User: The target is the MazG nucleotide pyrophosphohydrolase domain-containing protein from Halanaerobium.

Target sequence: MDKGKVYKKAIDNWGFKSQSIMLMEECAELIQAVSKLHRTGNPNKMYEEIADVEIMIEQIKTFYGDVAEKEIDKHYKNKLDRLEGLIQNAGGSKKDM

Starting minibinder: QRLRLNGEERDEALGATALFLVILLLRAAAEAAGGGDPNDPFTFTLAEVDEMEERAERKYSPKVVEYVRQLLQ

Co-folded model of the target and the binder:
Amino acid sequence: MDKGKVYKKAIDNWGFKSQSIMLMEECAELIQAVSKLHRTGNPNKMYEEIADVEIMIEQIKTFYGDVAEKEIDKHYKNKLDRLEGLIQNAGGSKKDM
Amino acid sequence: QRLRLNGEERDEALGATALFLVILLLRAAAEAAGGGDPNDPFTFTLAEVDEMEERAERKYSPKVVEYVRQLLQ
Repeated sequence: MDKGKVYKKAIDNWGFKSQSIMLMEECAELIQAVSKLHRTGNPNKMYEEIADVEIMIEQIKTFYGDVAEKEIDKHYKNKLDRLEGLIQNAGGSKKDM
Repeated sequence: QRLRLNGEERDEALGATALFLVILLLRAAAEAAGGGDPNDPFTFTLAEVDEMEERAERKYSPKVVEYVRQLLQ
């Protein structure tokens, strides 16, 4: 399956505004699913909603194209670097400052 | 008068509260923009917010919708 072709067809069919609205709605369903995980210990609904949210996110990225993907990748790298630093500080605790 | 929610209804209420709050704020923004411009792909119109709200009302149980509406009043 060519995921990029599917995402582009979805945007062509429904439009960016419709799909960005659906992203917000799927985020609400993910909130519900995370709550269910905490109440029941069962993550299966959360797995489903993660996939739904990821598919909607990929459609948004496909709409904005390569420029947006490069910009998002920059943020990704910066946030991972920050996370790594937080982990090292929590485990190290011997920083001179 | 607060409605009592069971566990499944509380799960729903968390998602529903977030979504209805978003709808409330998008409606206020569309109203401030004179109802929105349907030709602008980045501005929500009142009609689009209405459709979003109608989907949300079908998505959640009537009891949870009532609970969330009372909460956001």

Expert: All structures and binding outcomes here are computed predictions, with no laboratory measurement behind them.

User: The first round makes the binder substitutions D11M and K59R. D11 hydrogen-bonds to the target's S35, rests against K36 and forms a salt bridge with R39, while K59 pairs with the target's E29. Which binds more tightly, the variant or the starting design?

Expert: The starting design is predicted to, by far. The variant has no reliable pose. Arginine keeps lysine's charge, whereas methionine cannot form a salt bridge, so D11M is the likelier cause.

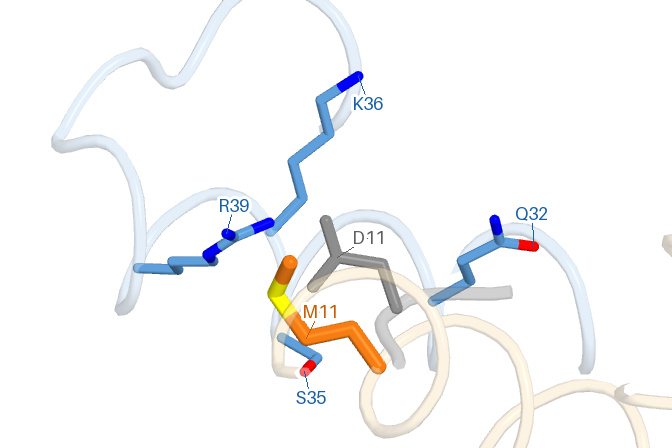
D11M beside the target's Q32, S35, K36 and R39, with the old side chain gray, the new one orange and target residues blue. Only one of the repeated predictions is pictured each time, with dashes for its possible hydrogen bonds; the description keeps to bonds found in a majority of the models.

User: G15 grazes the target's A28, I31 and Q32, and L26 lies against its M24. How do G15V and L26N affect affinity?

Expert: Predicted affinity falls steeply, and the binder cannot be placed with confidence. Valine may crowd a close approach between helices, and polar asparagine is a poor substitute for leucine against methionine.

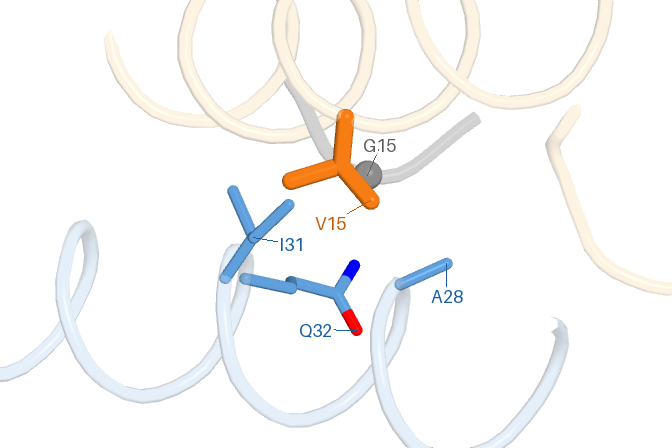
G15V with the target's A28, I31 and Q32.

User: L14 only brushes the target's I31 and S35, while E48 lies along its K17 in a salt bridge. Do L14A and E48D make a better binder?

Expert: Yes, the prediction is better, and this becomes the working design. A14 still brushes the same residues, and D48 keeps the salt bridge. The binder's F44 gains the target's M24, while its M52 loses E25. Shorter side chains may let the surfaces settle differently, but neither substitution can take the credit alone.

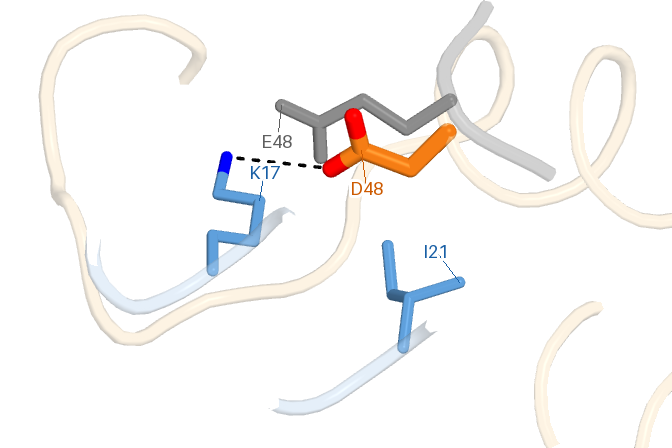
E48D with the target's K17 and I21.

User: The binder's L24 has no lasting target contact, and its loop residue P38 hardly reaches the target's K17. Are L24P and P38E a gain or a loss?

Expert: A predicted loss. Neither new residue adds a contact, and D48 stops packing against K17. Proline probably disturbs the first helix, and removing one from the loop may loosen it.

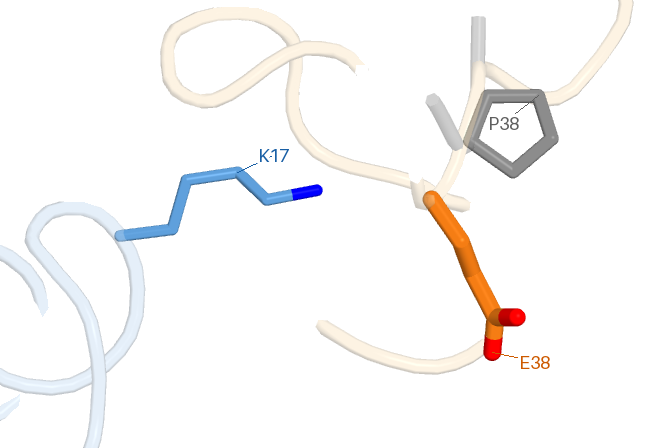
P38E with the target's K17.

User: Next come E12Q and L24R. E12 rests on the target's Q32, and the binder's L24 has no regular partner there. Which binds more tightly, this variant or the working design?

Expert: The variant is predicted to, so both substitutions are carried forward. Q12 still rests on Q32, and R24 makes no steady target contact. The contacts do not explain the improvement.

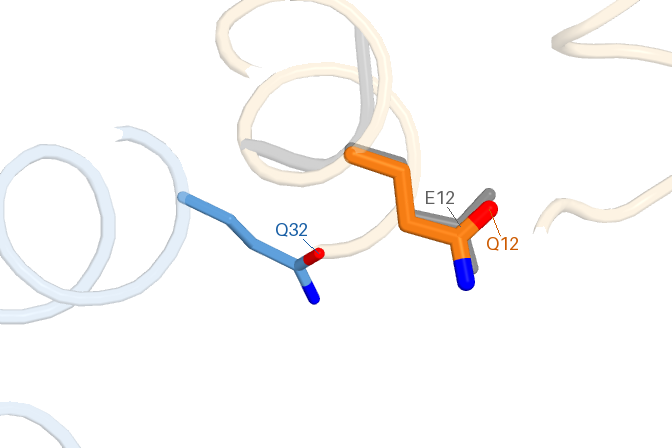
E12Q with the target's Q32.

User: L19 sits against the target's E25 and A28, and Y60 skims its A28 and Q32. What do L19Q and Y60F do to affinity?

Expert: Computed affinity drops sharply. Q19 keeps the same neighbors, F60 skims only Q32, and the binder's M52 loses the target's M24. A polar amide may be uncomfortable in this packed area, and phenylalanine gives up tyrosine's ability to hydrogen-bond.

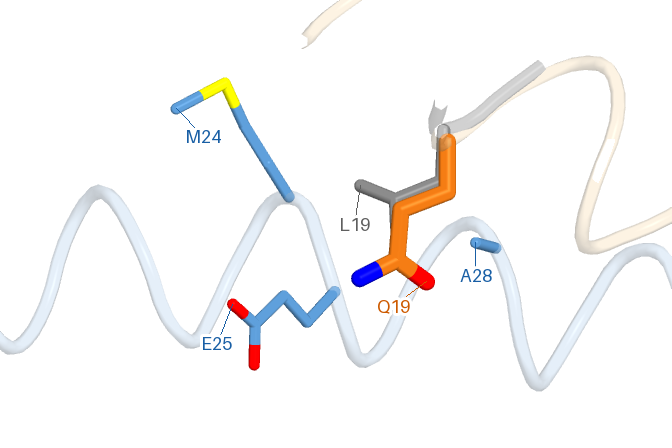
L19Q with the target's M24, E25 and A28.

User: In the working design, E8 makes only glancing contact with the target's R39, as Y60 does with its A28 and Q32. Is the version with E8D and Y60W a better binder?

Expert: Yes, it is predicted to be, and it becomes the working design. D8 forms salt bridges with K36 and R39, while W60 packs against A28 and hydrogen-bonds to Q32. The binder's D11 now also leans on R39, though its L19 leaves A28. Both substitutions could help: the shorter acid seems well placed for the basic pair, and tryptophan offers a broad ring with a hydrogen-bond donor.

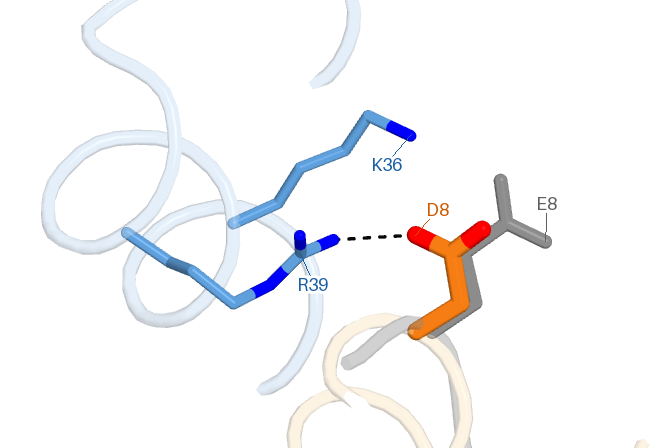
E8D with the target's K36 and R39.

User: The loop's F42 lies against the target's F16, and R55 forms a salt bridge with its E25. Would F42I and R55M be a gain or a loss?

Expert: A large predicted loss. I42 touches both F16 and F63 of the target, and M55 stays against E25 with no charge to offer. The binder's L19 gains M24 and its D40 a backbone hydrogen bond to K17, but D11 stops leaning on R39. Losing the salt bridge or the aromatic pairing probably outweighs the additions.

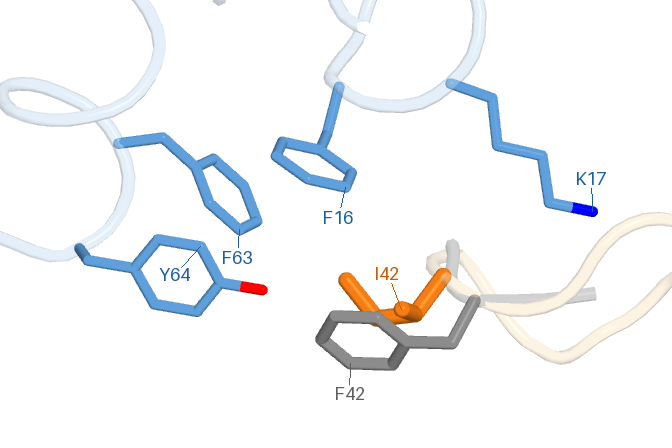
F42I with the target's F16, K17, F63 and Y64.

User: D48 forms a salt bridge with the target's K17 and touches its I21, while M52 covers its I21 and M24. With D48L and M52F, does the variant or the working design bind more tightly?

Expert: The working design, by a wide predicted margin. L48 touches only K17 and cannot pair with its charge. F52 keeps methionine's partners and adds E25, while D11 again loses its packing on R39. The missing salt bridge is a plausible cause, though a rigid ring may also fit less well than flexible methionine.

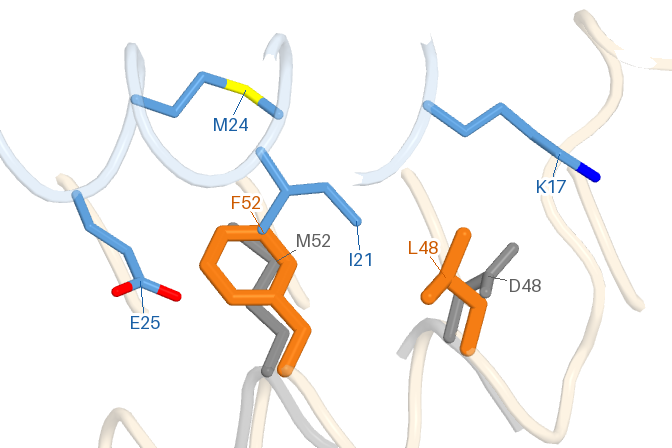
M52F and D48L with the target's K17, I21, M24 and E25.

User: Q12 rests on the target's Q32, and G15 just grazes its A28, I31 and Q32. How do Q12E and G15A affect affinity?

Expert: Affinity is predicted to fall greatly. A15 presses on A28 and Q32, E12 hardly reaches Q32, and D11 no longer packs against R39. Even a methyl group may push the helix outward, consistent with the valine result, but this round also undoes part of an earlier gain.

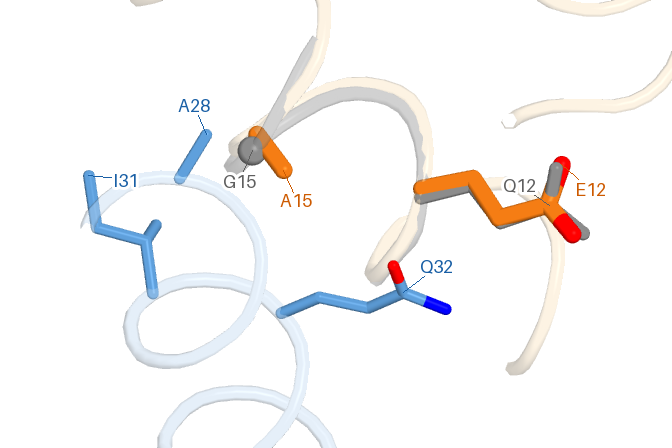
G15A and Q12E with the target's A28, I31 and Q32.

User: D8 pairs with the target's K36 and R39. D11 lies against both, forming a salt bridge with R39 and a hydrogen bond to the target's S35. Do D8K and D11L make a better binder?

Expert: No, a much poorer one in the predictions, with no dependable pose. Both acids are gone and lysine brings positive charge toward a positive patch, which probably removes an anchor and adds repulsion.

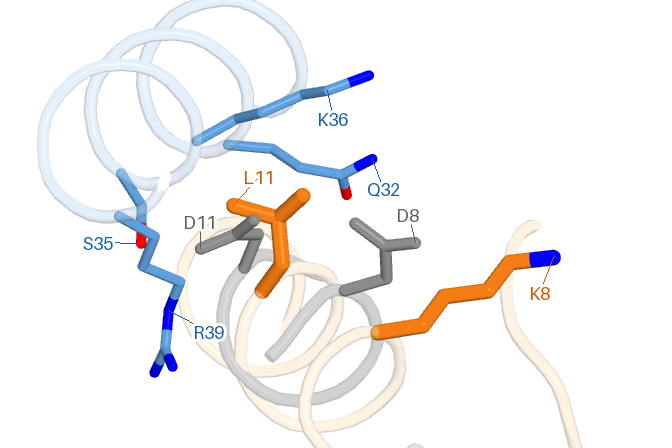
D11L and D8K with the target's Q32, S35, K36 and R39.

User: G7 hydrogen-bonds through its backbone to the target's R39, and Q12 touches its Q32. Are G7Q and Q12N a gain or a loss?

Expert: A heavy predicted loss, with no clear placement on the target. Glutamine retains the backbone groups, but its side chain may crowd this spot or change the local shape. Asparagine may also be too short to reach Q32.

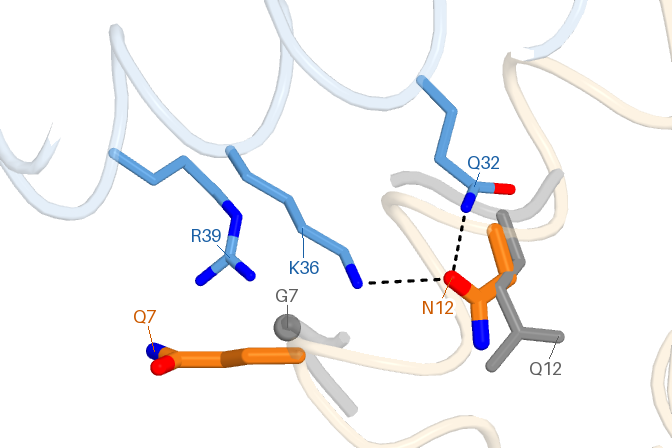
Q12N and G7Q with the target's Q32, K36 and R39.

User: D48 touches the target's I21 and pairs with its K17, while W60 covers its A28 and hydrogen-bonds to its Q32. Which binds more tightly, the working design or a variant with D48E and W60Y?

Expert: The working design is expected to, by a long way. E48 keeps the salt bridge but loses I21, and Y60 only skims A28 and Q32. The binder's F44 also leaves M24, and D11 stops leaning on R39. L19 regains A28, but apparently cannot make up for tryptophan's packing and hydrogen bond.

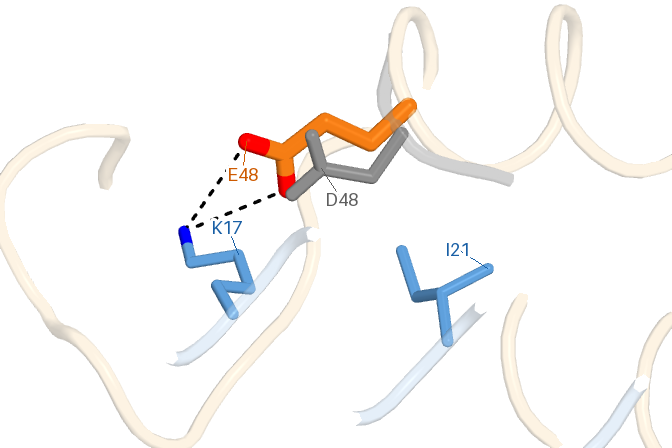
D48E with the target's K17 and I21.

User: D11 hydrogen-bonds to the target's S35, touches its K36 and pairs with its R39. M52 lies over its I21 and M24. What is the effect of D11E and M52L on affinity?

Expert: A large predicted decrease. E11 forms salt bridges with K36 and R39 but loses the hydrogen bond to S35, and the binder's D8 loses its bridge to R39. L52 keeps I21 and trades M24 for E25. The longer acid may displace its neighbor, suggesting that reach matters as well as charge, though leucine could share the blame.

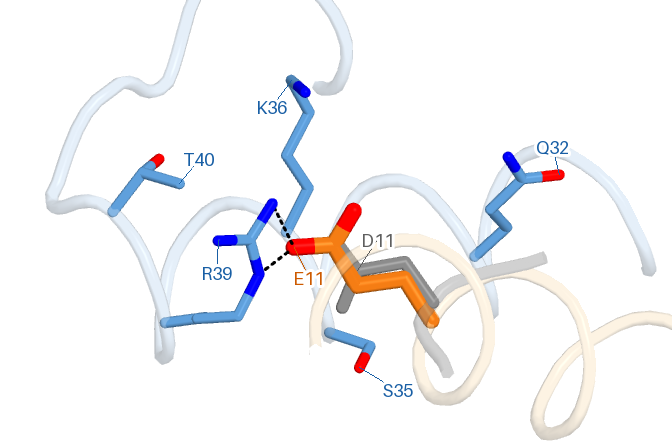
D11E with the target's Q32, S35, K36, R39 and T40.

User: Q12 lies against the target's Q32, and the loop's F44 spans its K17, I21 and M24. Do Q12R and F44S give a better binder?

Expert: No, it is predicted to be far poorer. R12 still touches Q32, but S44 only brushes I21. The binder's W60 gains E29 and its D40 a backbone bond to K17, yet these probably cannot replace the ring's cover over a largely hydrophobic patch.

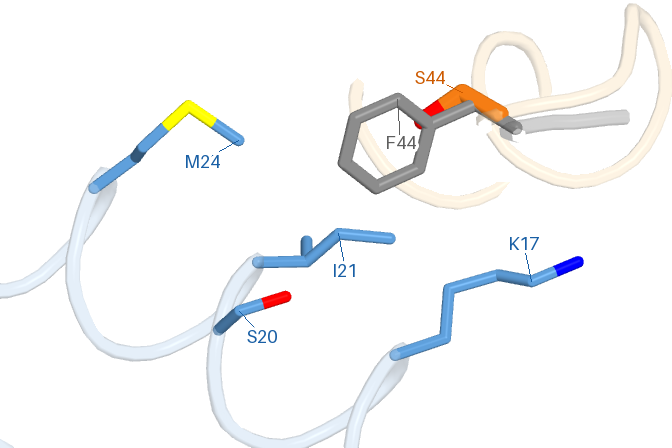
F44S with the target's K17, S20, I21 and M24.

User: A14 lightly touches the target's I31 and S35, and D48 contacts its I21 while pairing with its K17. Would A14L and D48E be a gain or a loss?

Expert: A predicted loss. L14 adds no firm contact, and E48 keeps the salt bridge but leaves I21. The binder's M52 and K59 gain contacts with the target's E25, without rescuing the result. This reverses the third round and again supports the shorter pair, without separating their contributions.

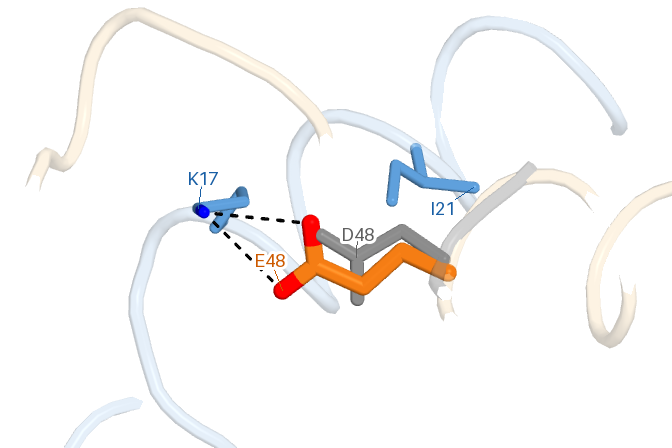
D48E with the target's K17 and I21.

User: D11 engages the target's S35, K36 and R39, while G15 skims its A28, I31 and Q32. With D11T and G15V, which binds more tightly, the variant or the working design?

Expert: The working design is predicted to bind far more tightly, and no trustworthy pose emerges for the variant. Threonine cannot replace the salt bridge, and valine probably crowds the target. Both have branched side chains that also tend to suit helices poorly.

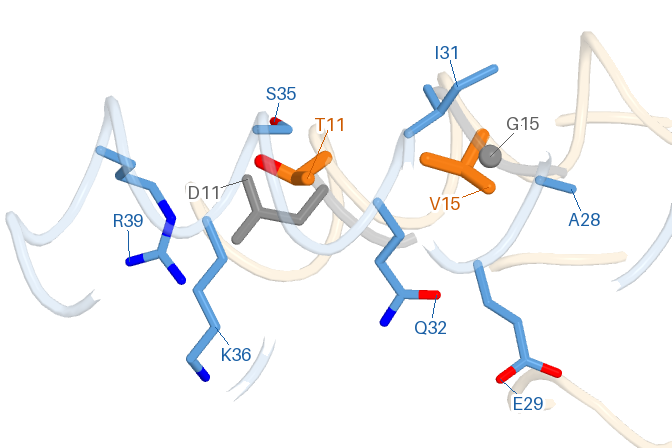
D11T and G15V, laid onto the earlier design's pose, with the target's A28, E29, I31, Q32, S35, K36 and R39.

User: Which design is best overall?

Expert: The working design from the seventh round, carrying E8D, E12Q, L14A, L24R, E48D and Y60W. It is predicted to bind far better than the start, with a confidently modelled interface.

Final sequence: QRLRLNGDERDQAAGATALFLVIRLLRAAAEAAGGGDPNDPFTFTLADVDEMEERAERKWSPKVVEYVRQLLQ

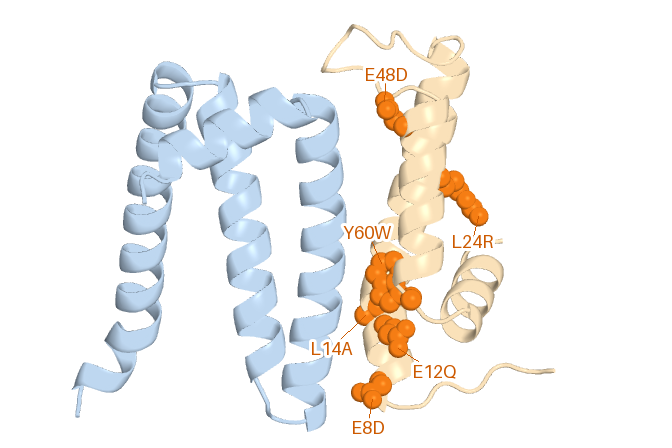
The whole final complex, with the target pale blue, the binder pale orange and side chains that differ from the start as orange spheres.

User: What does this target want from a binder?

Expert: Every round changes a pair of residues, so preferences at single positions are inferences. The predictions favor short acids facing the target's basic residues: D8 and D11 at K36 and R39, with D11 also bonding to S35, and D48 at K17. The target's acidic E25 and E29 are met by the binder's R55 and K59.

They also favor hydrophobic cover, with the binder's F44, M52 and L26 over the target's I21 and M24 patch, F42 against its F16, and L19 alongside its E25. The binder's W60 suits the target's A28 and Q32 by combining packing with a hydrogen bond, and Q12 supports the same spot. Glycine appears best at binder positions 7 and 15, where the first helix approaches closely.

The changes to avoid are neutralizing or lengthening those acids, adding bulk at the glycines, making the hydrophobic contacts polar and putting proline into the helix. Extra contacts alone do not ensure better predicted binding, especially when they come at the expense of an existing salt bridge or hydrogen bond.